Redesigning a minibinder against a DUF4087 domain-containing protein

The target was a DUF4087 domain-containing protein from Pseudomonadota.

Target sequence: MRKFLPLAILILSSYVFASELRCGWLQNPIPANQWLIDKDGTWDISLEGGYSAPGIEKLKDFPDDQFVKTNGNYGYGCSCNRVDVNKSDKKVTKIYSSKILPLSRYETDKTLPKP

Starting binder: MDFDVDEVLANARLSEERLEEIEEFLEEVEEKLELEDGDAFLFRQIEYMAKSLQSADMSPTDRANERGRLRGLLRYFNKRVEAAEQ

Computed backbone of the complex, before any changes:
């Protein structure tokens, strides 16, 4: 007498949450509105309506010569940021660290829009 | 100034009429404010976002996010013009 055991294939979705390094234009043109523009698009960090990514305080103040001020202390610069993202929503969901880059870093980068 | 950001952005997709209203608003901002070099950057962002929102090809997520960013930038300039008129 043969016994056939049904093989139940359990697909366990093992989510390995690894941080990413995302580099580009870090724009904070007005209060509570901040996003990162990189080769893959625009990633929201904070928006009107109350969204603010955990760890946003880890974004460093830019030196004056590495930042374009458009409104008081608001404006844009270049940075590399260690982050988690939600790719469906295109939001930064966690900021671990930030490194300031020279303003010239992406001036000629064909994969990014001009600032 | 009588520029109603919520009315201009009431629909997810931006009509040609609404794009023209945004462009006219930016002209008024330029007339009423002493613009700084970084304001040219913000104007370019507003125009890019508004044109992108006319496209049928934008995903719902990208469209919603672009509308939110554009709303913030338009409200910012609206407040600056209102302050300058006092």
């Amino acid at each position: 007498m043969r016994k056939f055991l049904p093989l139940a294939i359990l697909i366990l979705s093992s989510y390995v949450f690894a941080s990413e390094l995302r580099c580009g234009w870090l724009q904070n043109p007005i209060p509570a509105n901040q996003w990162l523009i990189d080769k893959d698009g625009t990633w929201d960090i904070s928006l009107e309506g109350g969204y603010s990514a955990p760890g946003i305080e880890k974004l460093k103040d830019f030196p004056d010569d590495q930042f374009v001020k458009t409104n008081g202390n608001y404006g844009y610069g270049c940075s590399c940021n260690r982050v988690d993202v939600n790719k469906s929503d295109k939001k930064v969901t966690k900021i671990y660290s930030s490194k300031i880059l020279p303003l010239s870093r992406y001036e000629t980068d064909k994969t990014l829009p001009k600032p | 100034m009588d520029f109603d950001v919520d009315e201009v952005l009431a629909n997810a997709r931006l009509s040609e009429e609404r794009l023209e209203e945004i462009e006219e608003f930016l002209e008024e901002v330029e007339e009423k404010l002493e613009l700084e070099d970084g304001d040219a950057f913000l104007f370019r962002q507003i125009e890019y976002m508004a044109k992108s929102l006319q496209s049928a090809d934008m995903s719902p997520t990208d469209r919603a996010n672009e509308r939110g960013r554009l709303r913030g930038l338009l409200r910012y300039f609206n407040k600056r013009v209102e302050a300058a008129e006092q």

Every structure and outcome here reflects a computed view of the interface, and none was measured in a lab.

1. The first mutant was F41N+R69N. The binder's Phe41 had rested against target Gln27, Tyr76 and Pro115, while its Arg69 lay on target Trp35 and Thr42 and formed a salt bridge with Asp44. The predicted hold on the target was weaker than that of the starting design, which remained the baseline. No reliable bound structure emerged. Asparagine was probably too short and polar to replace one or both side chains.

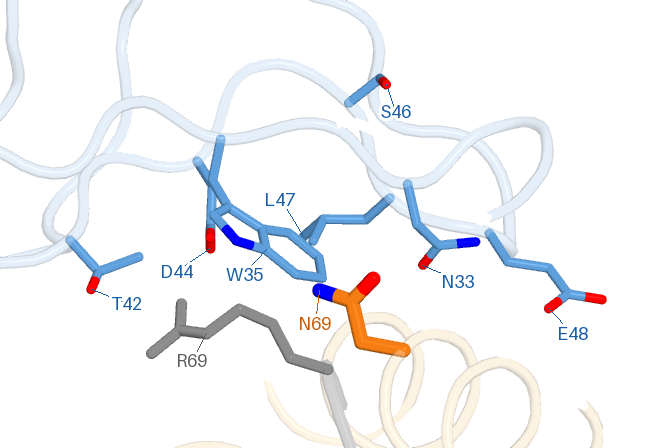
R69N near target Trp35, Thr42 and Asp44, with the old side chain gray, the new one orange and target residues blue. Dashes in these pictures mark polar contacts in a single prediction; the description keeps to bonds found in a majority of the models.

2. E7K+F41N+E66Y replaced the same phenylalanine along with two binder glutamates that had no lasting target contact. This binder was predicted to stick worse than the baseline and could not be placed with confidence. Losing the ring at 41 was the natural suspect, although that change was never tested alone.

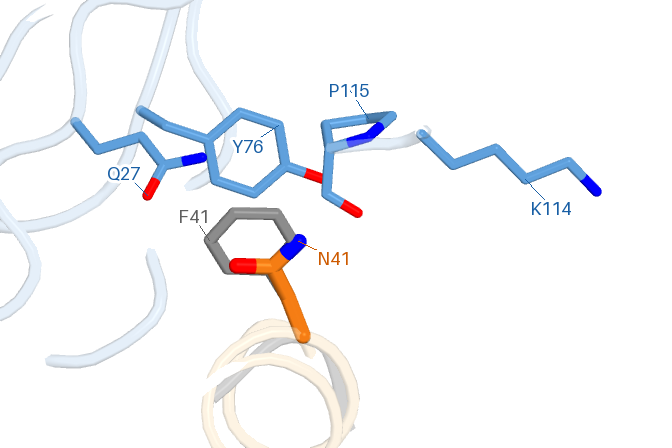
F41N laid onto the earlier pose, beside target Gln27, Tyr76 and Pro115.

3. R71N changed an arginine on the binder's fourth helix that had no regular partner on the target. The mutant behaved in the prediction as an equivalent of the baseline and was not kept. Asn71 only grazed target Glu48, suggesting a peripheral position.

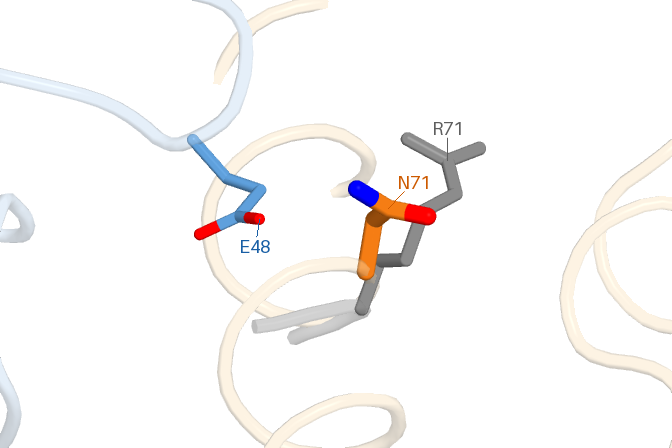
R71N beside target Glu48.

4. F41L+T61N+L73E altered three binder residues: Phe41; Thr61, which hydrogen-bonded to the backbone of target Ser88 and leaned on Asp89; and Leu73, which sat against target Ile30. Predicted binding deteriorated, leaving no dependable pose. A charge beside the nonpolar isoleucine could have been costly, as could either other substitution.

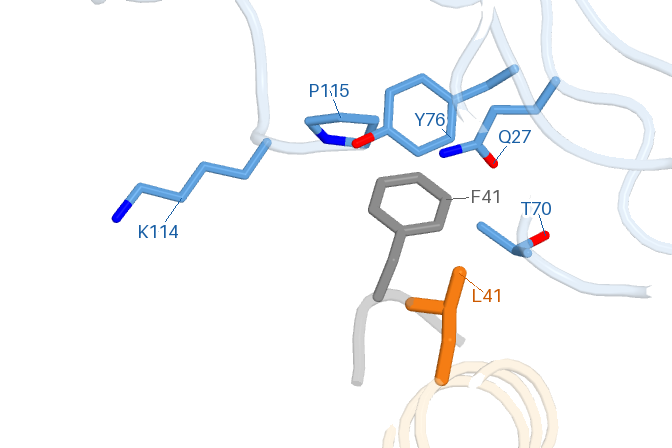
F41L near target Gln27, Tyr76 and Pro115.

5. E36S+R75A replaced the binder's Glu36, a loop residue without steady contacts, and Arg75, which formed a salt bridge with target Glu48. The pair was predicted to leave the binder about as potent as the baseline, which stayed in place. Ser36 brushed target Thr70 and Ala75 lost the bridge, so that charge pair apparently contributed little.

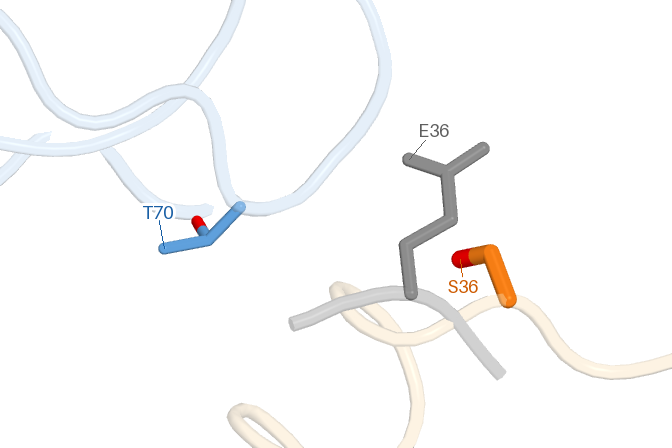
E36S beside target Thr70.

6. F41Y+Q54A added a hydroxyl to the ring facing target Gln27, Tyr76 and Pro115, and trimmed a glutamine with no persistent contact. Together they made the binder bind better in the prediction, and this became the baseline. Tyr41 hydrogen-bonded to target Gln27 and packed against Thr70, Tyr76 and Pro115, though the binder's own Tyr76 lost its packing on target Asn71. Ala54 found no partner, so the added hydrogen bond was a plausible but unisolated explanation.

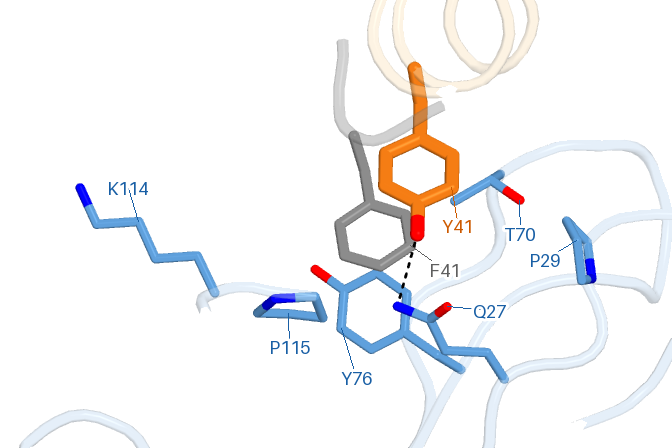
F41Y among target Gln27, Thr70, Tyr76 and Pro115.

7. E36T+N65K changed the binder's loop glutamate and Asn65, which hydrogen-bonded to the backbone of target Asp89. The computed hold on the target was far weaker, with no trustworthy pose. A long, positive lysine may have broken that bond and sat poorly near target Lys90 and Lys91, though Thr36 could have contributed.

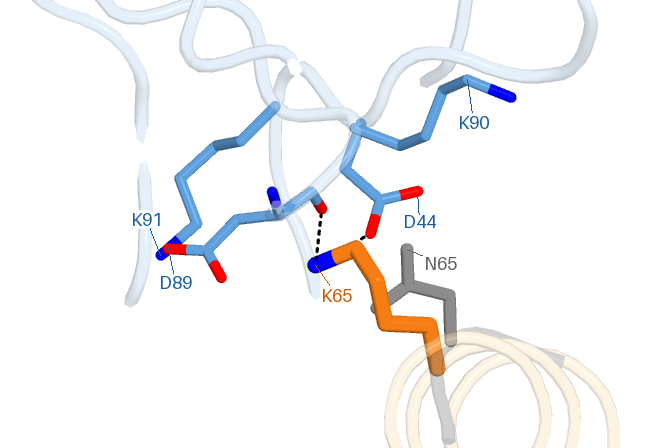
N65K near target Asp89, Lys90 and Lys91.

8. L73W enlarged the binder leucine that touched target Ile30. The mutant was predicted to stick far worse than the baseline and had no well-defined pose. This lone substitution tied the loss to position 73, where tryptophan probably lacked room.

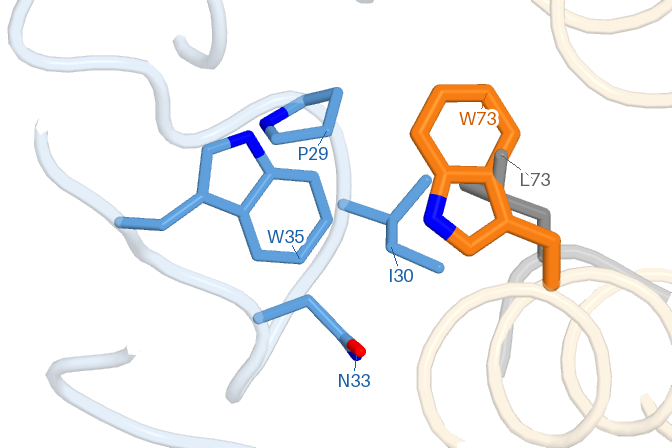
L73W near target Pro29, Ile30 and Trp35.

9. E36R+Q45L+K79R replaced the binder's unengaged Glu36, its Gln45, which by now only grazed target Pro115, and its Lys79, which formed a salt bridge with target Glu48. The mutant was modelled as a greatly improved binder and became the baseline. Arg36 hydrogen-bonded to target Asn71, Leu45 settled against target Pro29, and Arg79 kept the bridge. Arginine's reach and leucine's fit to the nonpolar proline ring may both have helped, but their shares could not be separated.

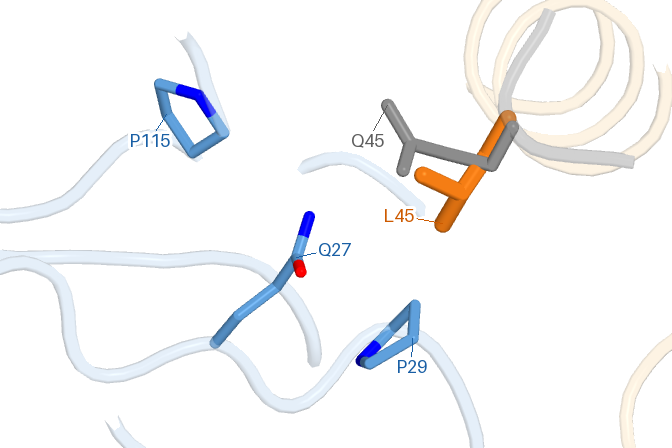
Q45L near target Gln27, Pro29 and Pro115.

10. R69L+Y76E+R79W removed the binder arginines paired with target Asp44 and Glu48, plus the tyrosine that lay on target Ile30 and hydrogen-bonded to Asn71. Predicted binding deteriorated sharply, and no convincing complex formed. Losing two positive charges and adding a negative one likely suited this acidic patch poorly.

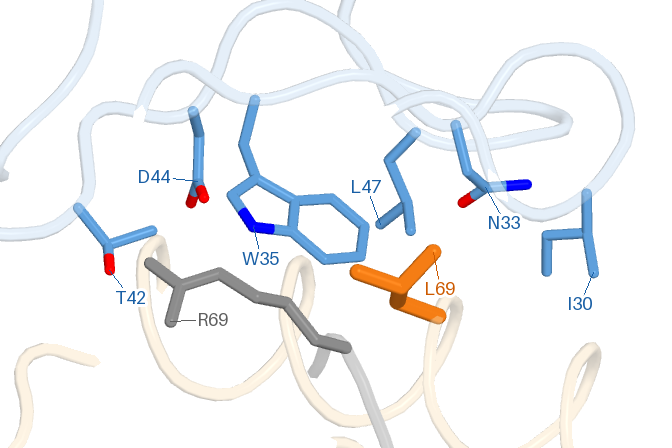
R69L near target Trp35, Thr42 and Asp44.

11. G38Q+L45Y+L73K changed a binder loop glycine that skimmed target Thr70 and two leucines on target Pro29, the second also touching Ile30. The combination was predicted to render the binder far less potent, with its placement uncertain. Extra bulk or charge may have disrupted the nonpolar contact, or the loop may have needed glycine's flexibility.

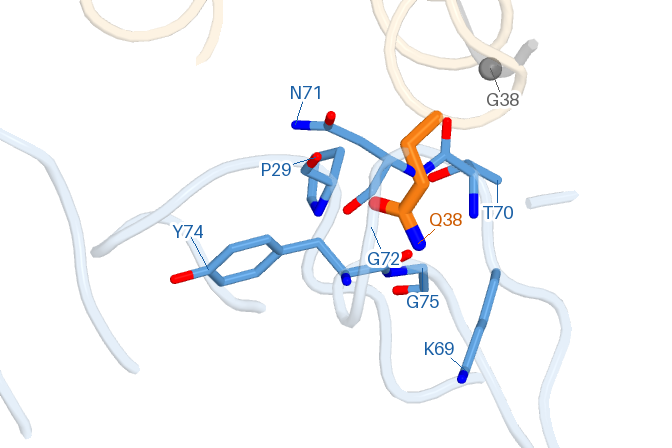
G38Q laid onto the earlier pose, near target Thr70, Asn71 and Gly72.

12. R36E+Y41F+R79K restored three starting residues at positions that bonded to target Asn71, Gln27 and Glu48, respectively. This made the binder bind worse in the prediction. Glu36 merely brushed target Asn71 and Gly72, while Phe41 kept its packing but lost hydrogen bonds to target Gln27 and the Pro115 backbone. Lys79 retained the salt bridge, and binder Leu73 slipped off target Pro29. The missing hydrogen bonds offered the simplest explanation.

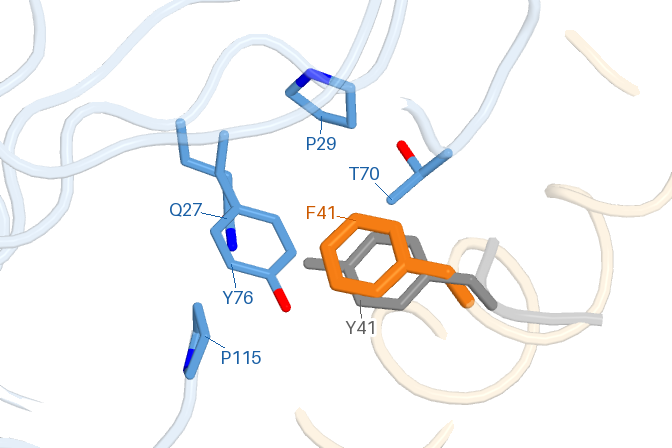
Y41F among target Gln27, Thr70, Tyr76 and Pro115.

13. R36M+D62H+Y76F replaced both binder residues that hydrogen-bonded to target Asn71, along with Asp62, which formed a salt bridge with target Lys90. The predicted hold was far weaker. Met36 scarcely reached Asn71, His62 had no steady partner, and Phe76 kept only its contact with target Ile30. Binder Met49 and Leu73 also lost their packing on target Trp35 and Pro29, respectively. Removing several polar links probably loosened the wider interface.

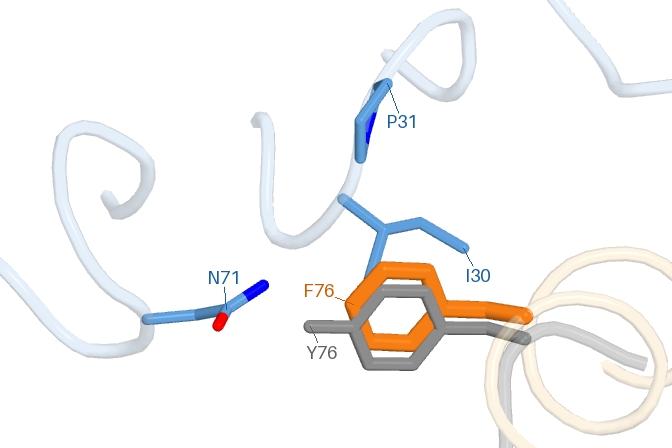
Y76F near target Ile30, Pro31 and Asn71.

14. R36S+L45Q+L73I changed the arginine bonded to target Asn71 and the leucines covering target Pro29 and Ile30. This binder was expected to stick far worse than the baseline. Ser36 made only glancing contact with target Thr70, as did Gln45 with target Gln27 and Pro115, while Ile73 moved onto target Trp35. Uncovering the nonpolar patch likely added to the cost of the lost hydrogen bond.

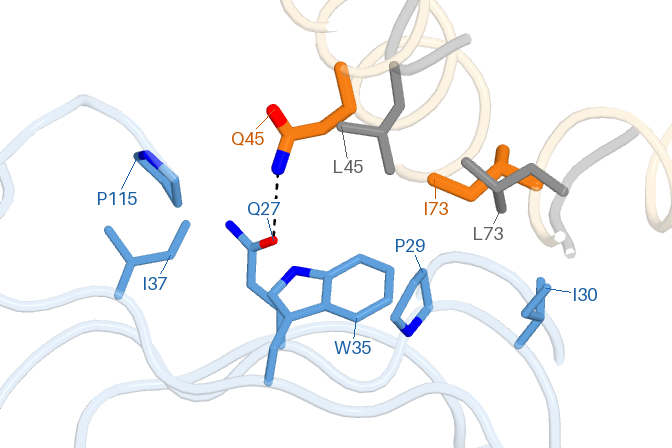
L73I and L45Q near target Gln27, Pro29, Ile30 and Trp35.

15. Y41R+D62G+R69E replaced the tyrosine bonded to target Gln27 and Pro115 and the binder's salt-bridge partners for target Lys90 and Asp44. The mutant was modelled as a severely compromised binder with no reliable pose. Glu69 would plausibly have repelled target Asp44, compounding the loss of the ring and the other bridge.

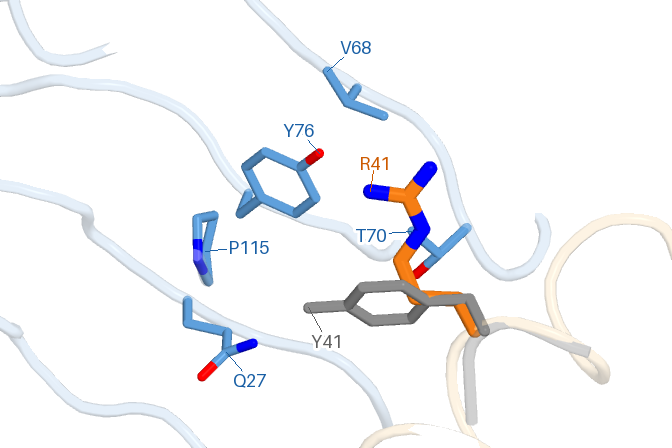
Y41R laid onto the earlier pose, near target Gln27, Tyr76 and Pro115.

16. L42S+R75E changed the binder's Leu42, which rested on target Pro29 and Ile30, and Arg75, now only just touching target Glu48. Predicted binding remained comparable, and the baseline was retained. Ser42 grazed target Glu48, and Glu75 had no lasting contact. The binder adopted a different pose, however, so this did not show that Leu42 was dispensable in the earlier one.

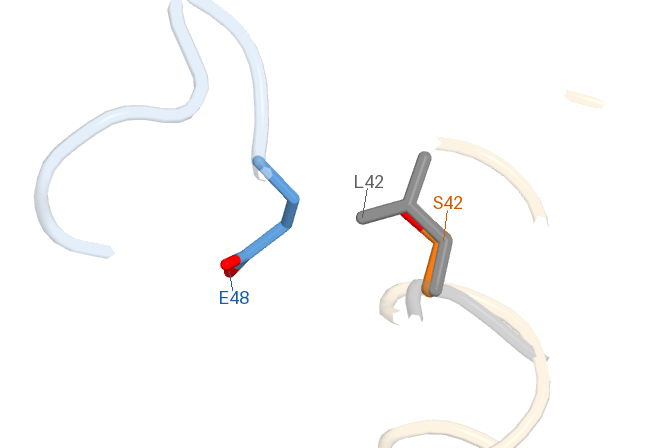
L42S beside target Glu48, with the old binder laid onto the new pose.

17. A40P replaced a binder loop alanine that had no steady target contact. It was predicted to render the binder more potent and was carried forward. Pro40 had no steady contact either, but binder Tyr76 gained packing on target Pro31 while Leu42 left target Ile30. These shifts did not clearly explain the gain. Proline may have stiffened the loop leading into the third helix.

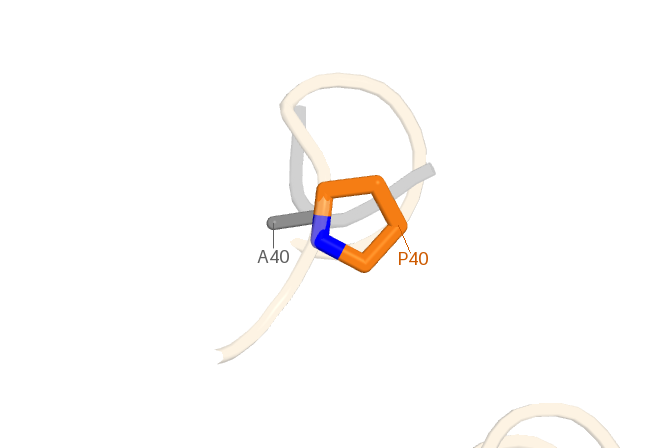
A40P, with no target residue close enough to be drawn.

The best design was mutant 17, which carried E36R+A40P+F41Y+Q45L+Q54A+K79R. It was predicted to bind far better than the starting design, through a confidently modelled interface.

Final binder: MDFDVDEVLANARLSEERLEEIEEFLEEVEEKLELRDGDPYLFRLIEYMAKSLASADMSPTDRANERGRLRGLLRYFNRRVEAAEQ

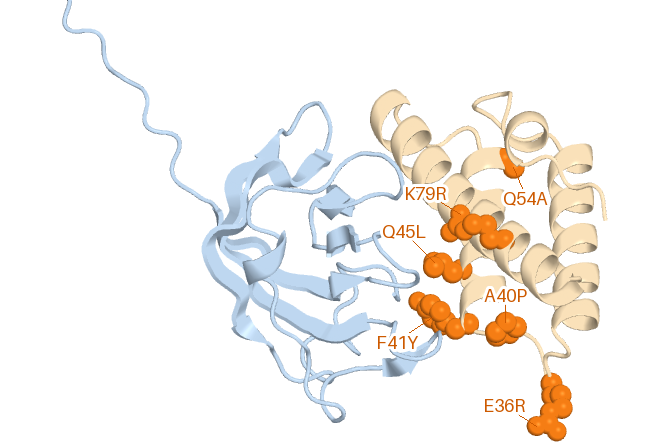
The final complex, with the target pale blue, the binder pale orange and side chains that differ from the start as orange spheres.

For this target, the predictions favored nonpolar packing supported by specific polar links, mostly from the binder's third and fourth helices. Leucines at 42, 45 and 73 covered the target's Pro29 and Ile30 patch, and Met49 lay on target Trp35. Tyrosine suited binder positions 41 and 76, combining ring packing with hydrogen bonds to target Gln27 and Asn71, respectively.

The favored charges complemented the target: arginines at 69 and 79 for its Asp44 and Glu48, and aspartate at 62 for its Lys90. The binder's small polar Thr61 and Asn65 bonded to the target backbone at Ser88 and Asp89. In the binder's loop, proline at 40 helped on its own. Arginine at 36 came with a large gain, though its hydrogen bond was not among the final contacts.

The clearest thing to avoid was tryptophan at 73. The predictions also disfavored combinations that put a charge or isoleucine there, removed the ring at 41, replaced Leu45, Asn65 or Arg69, or stripped the polar links at 62 and 76. Those substitutions came in groups, so their individual costs remained uncertain.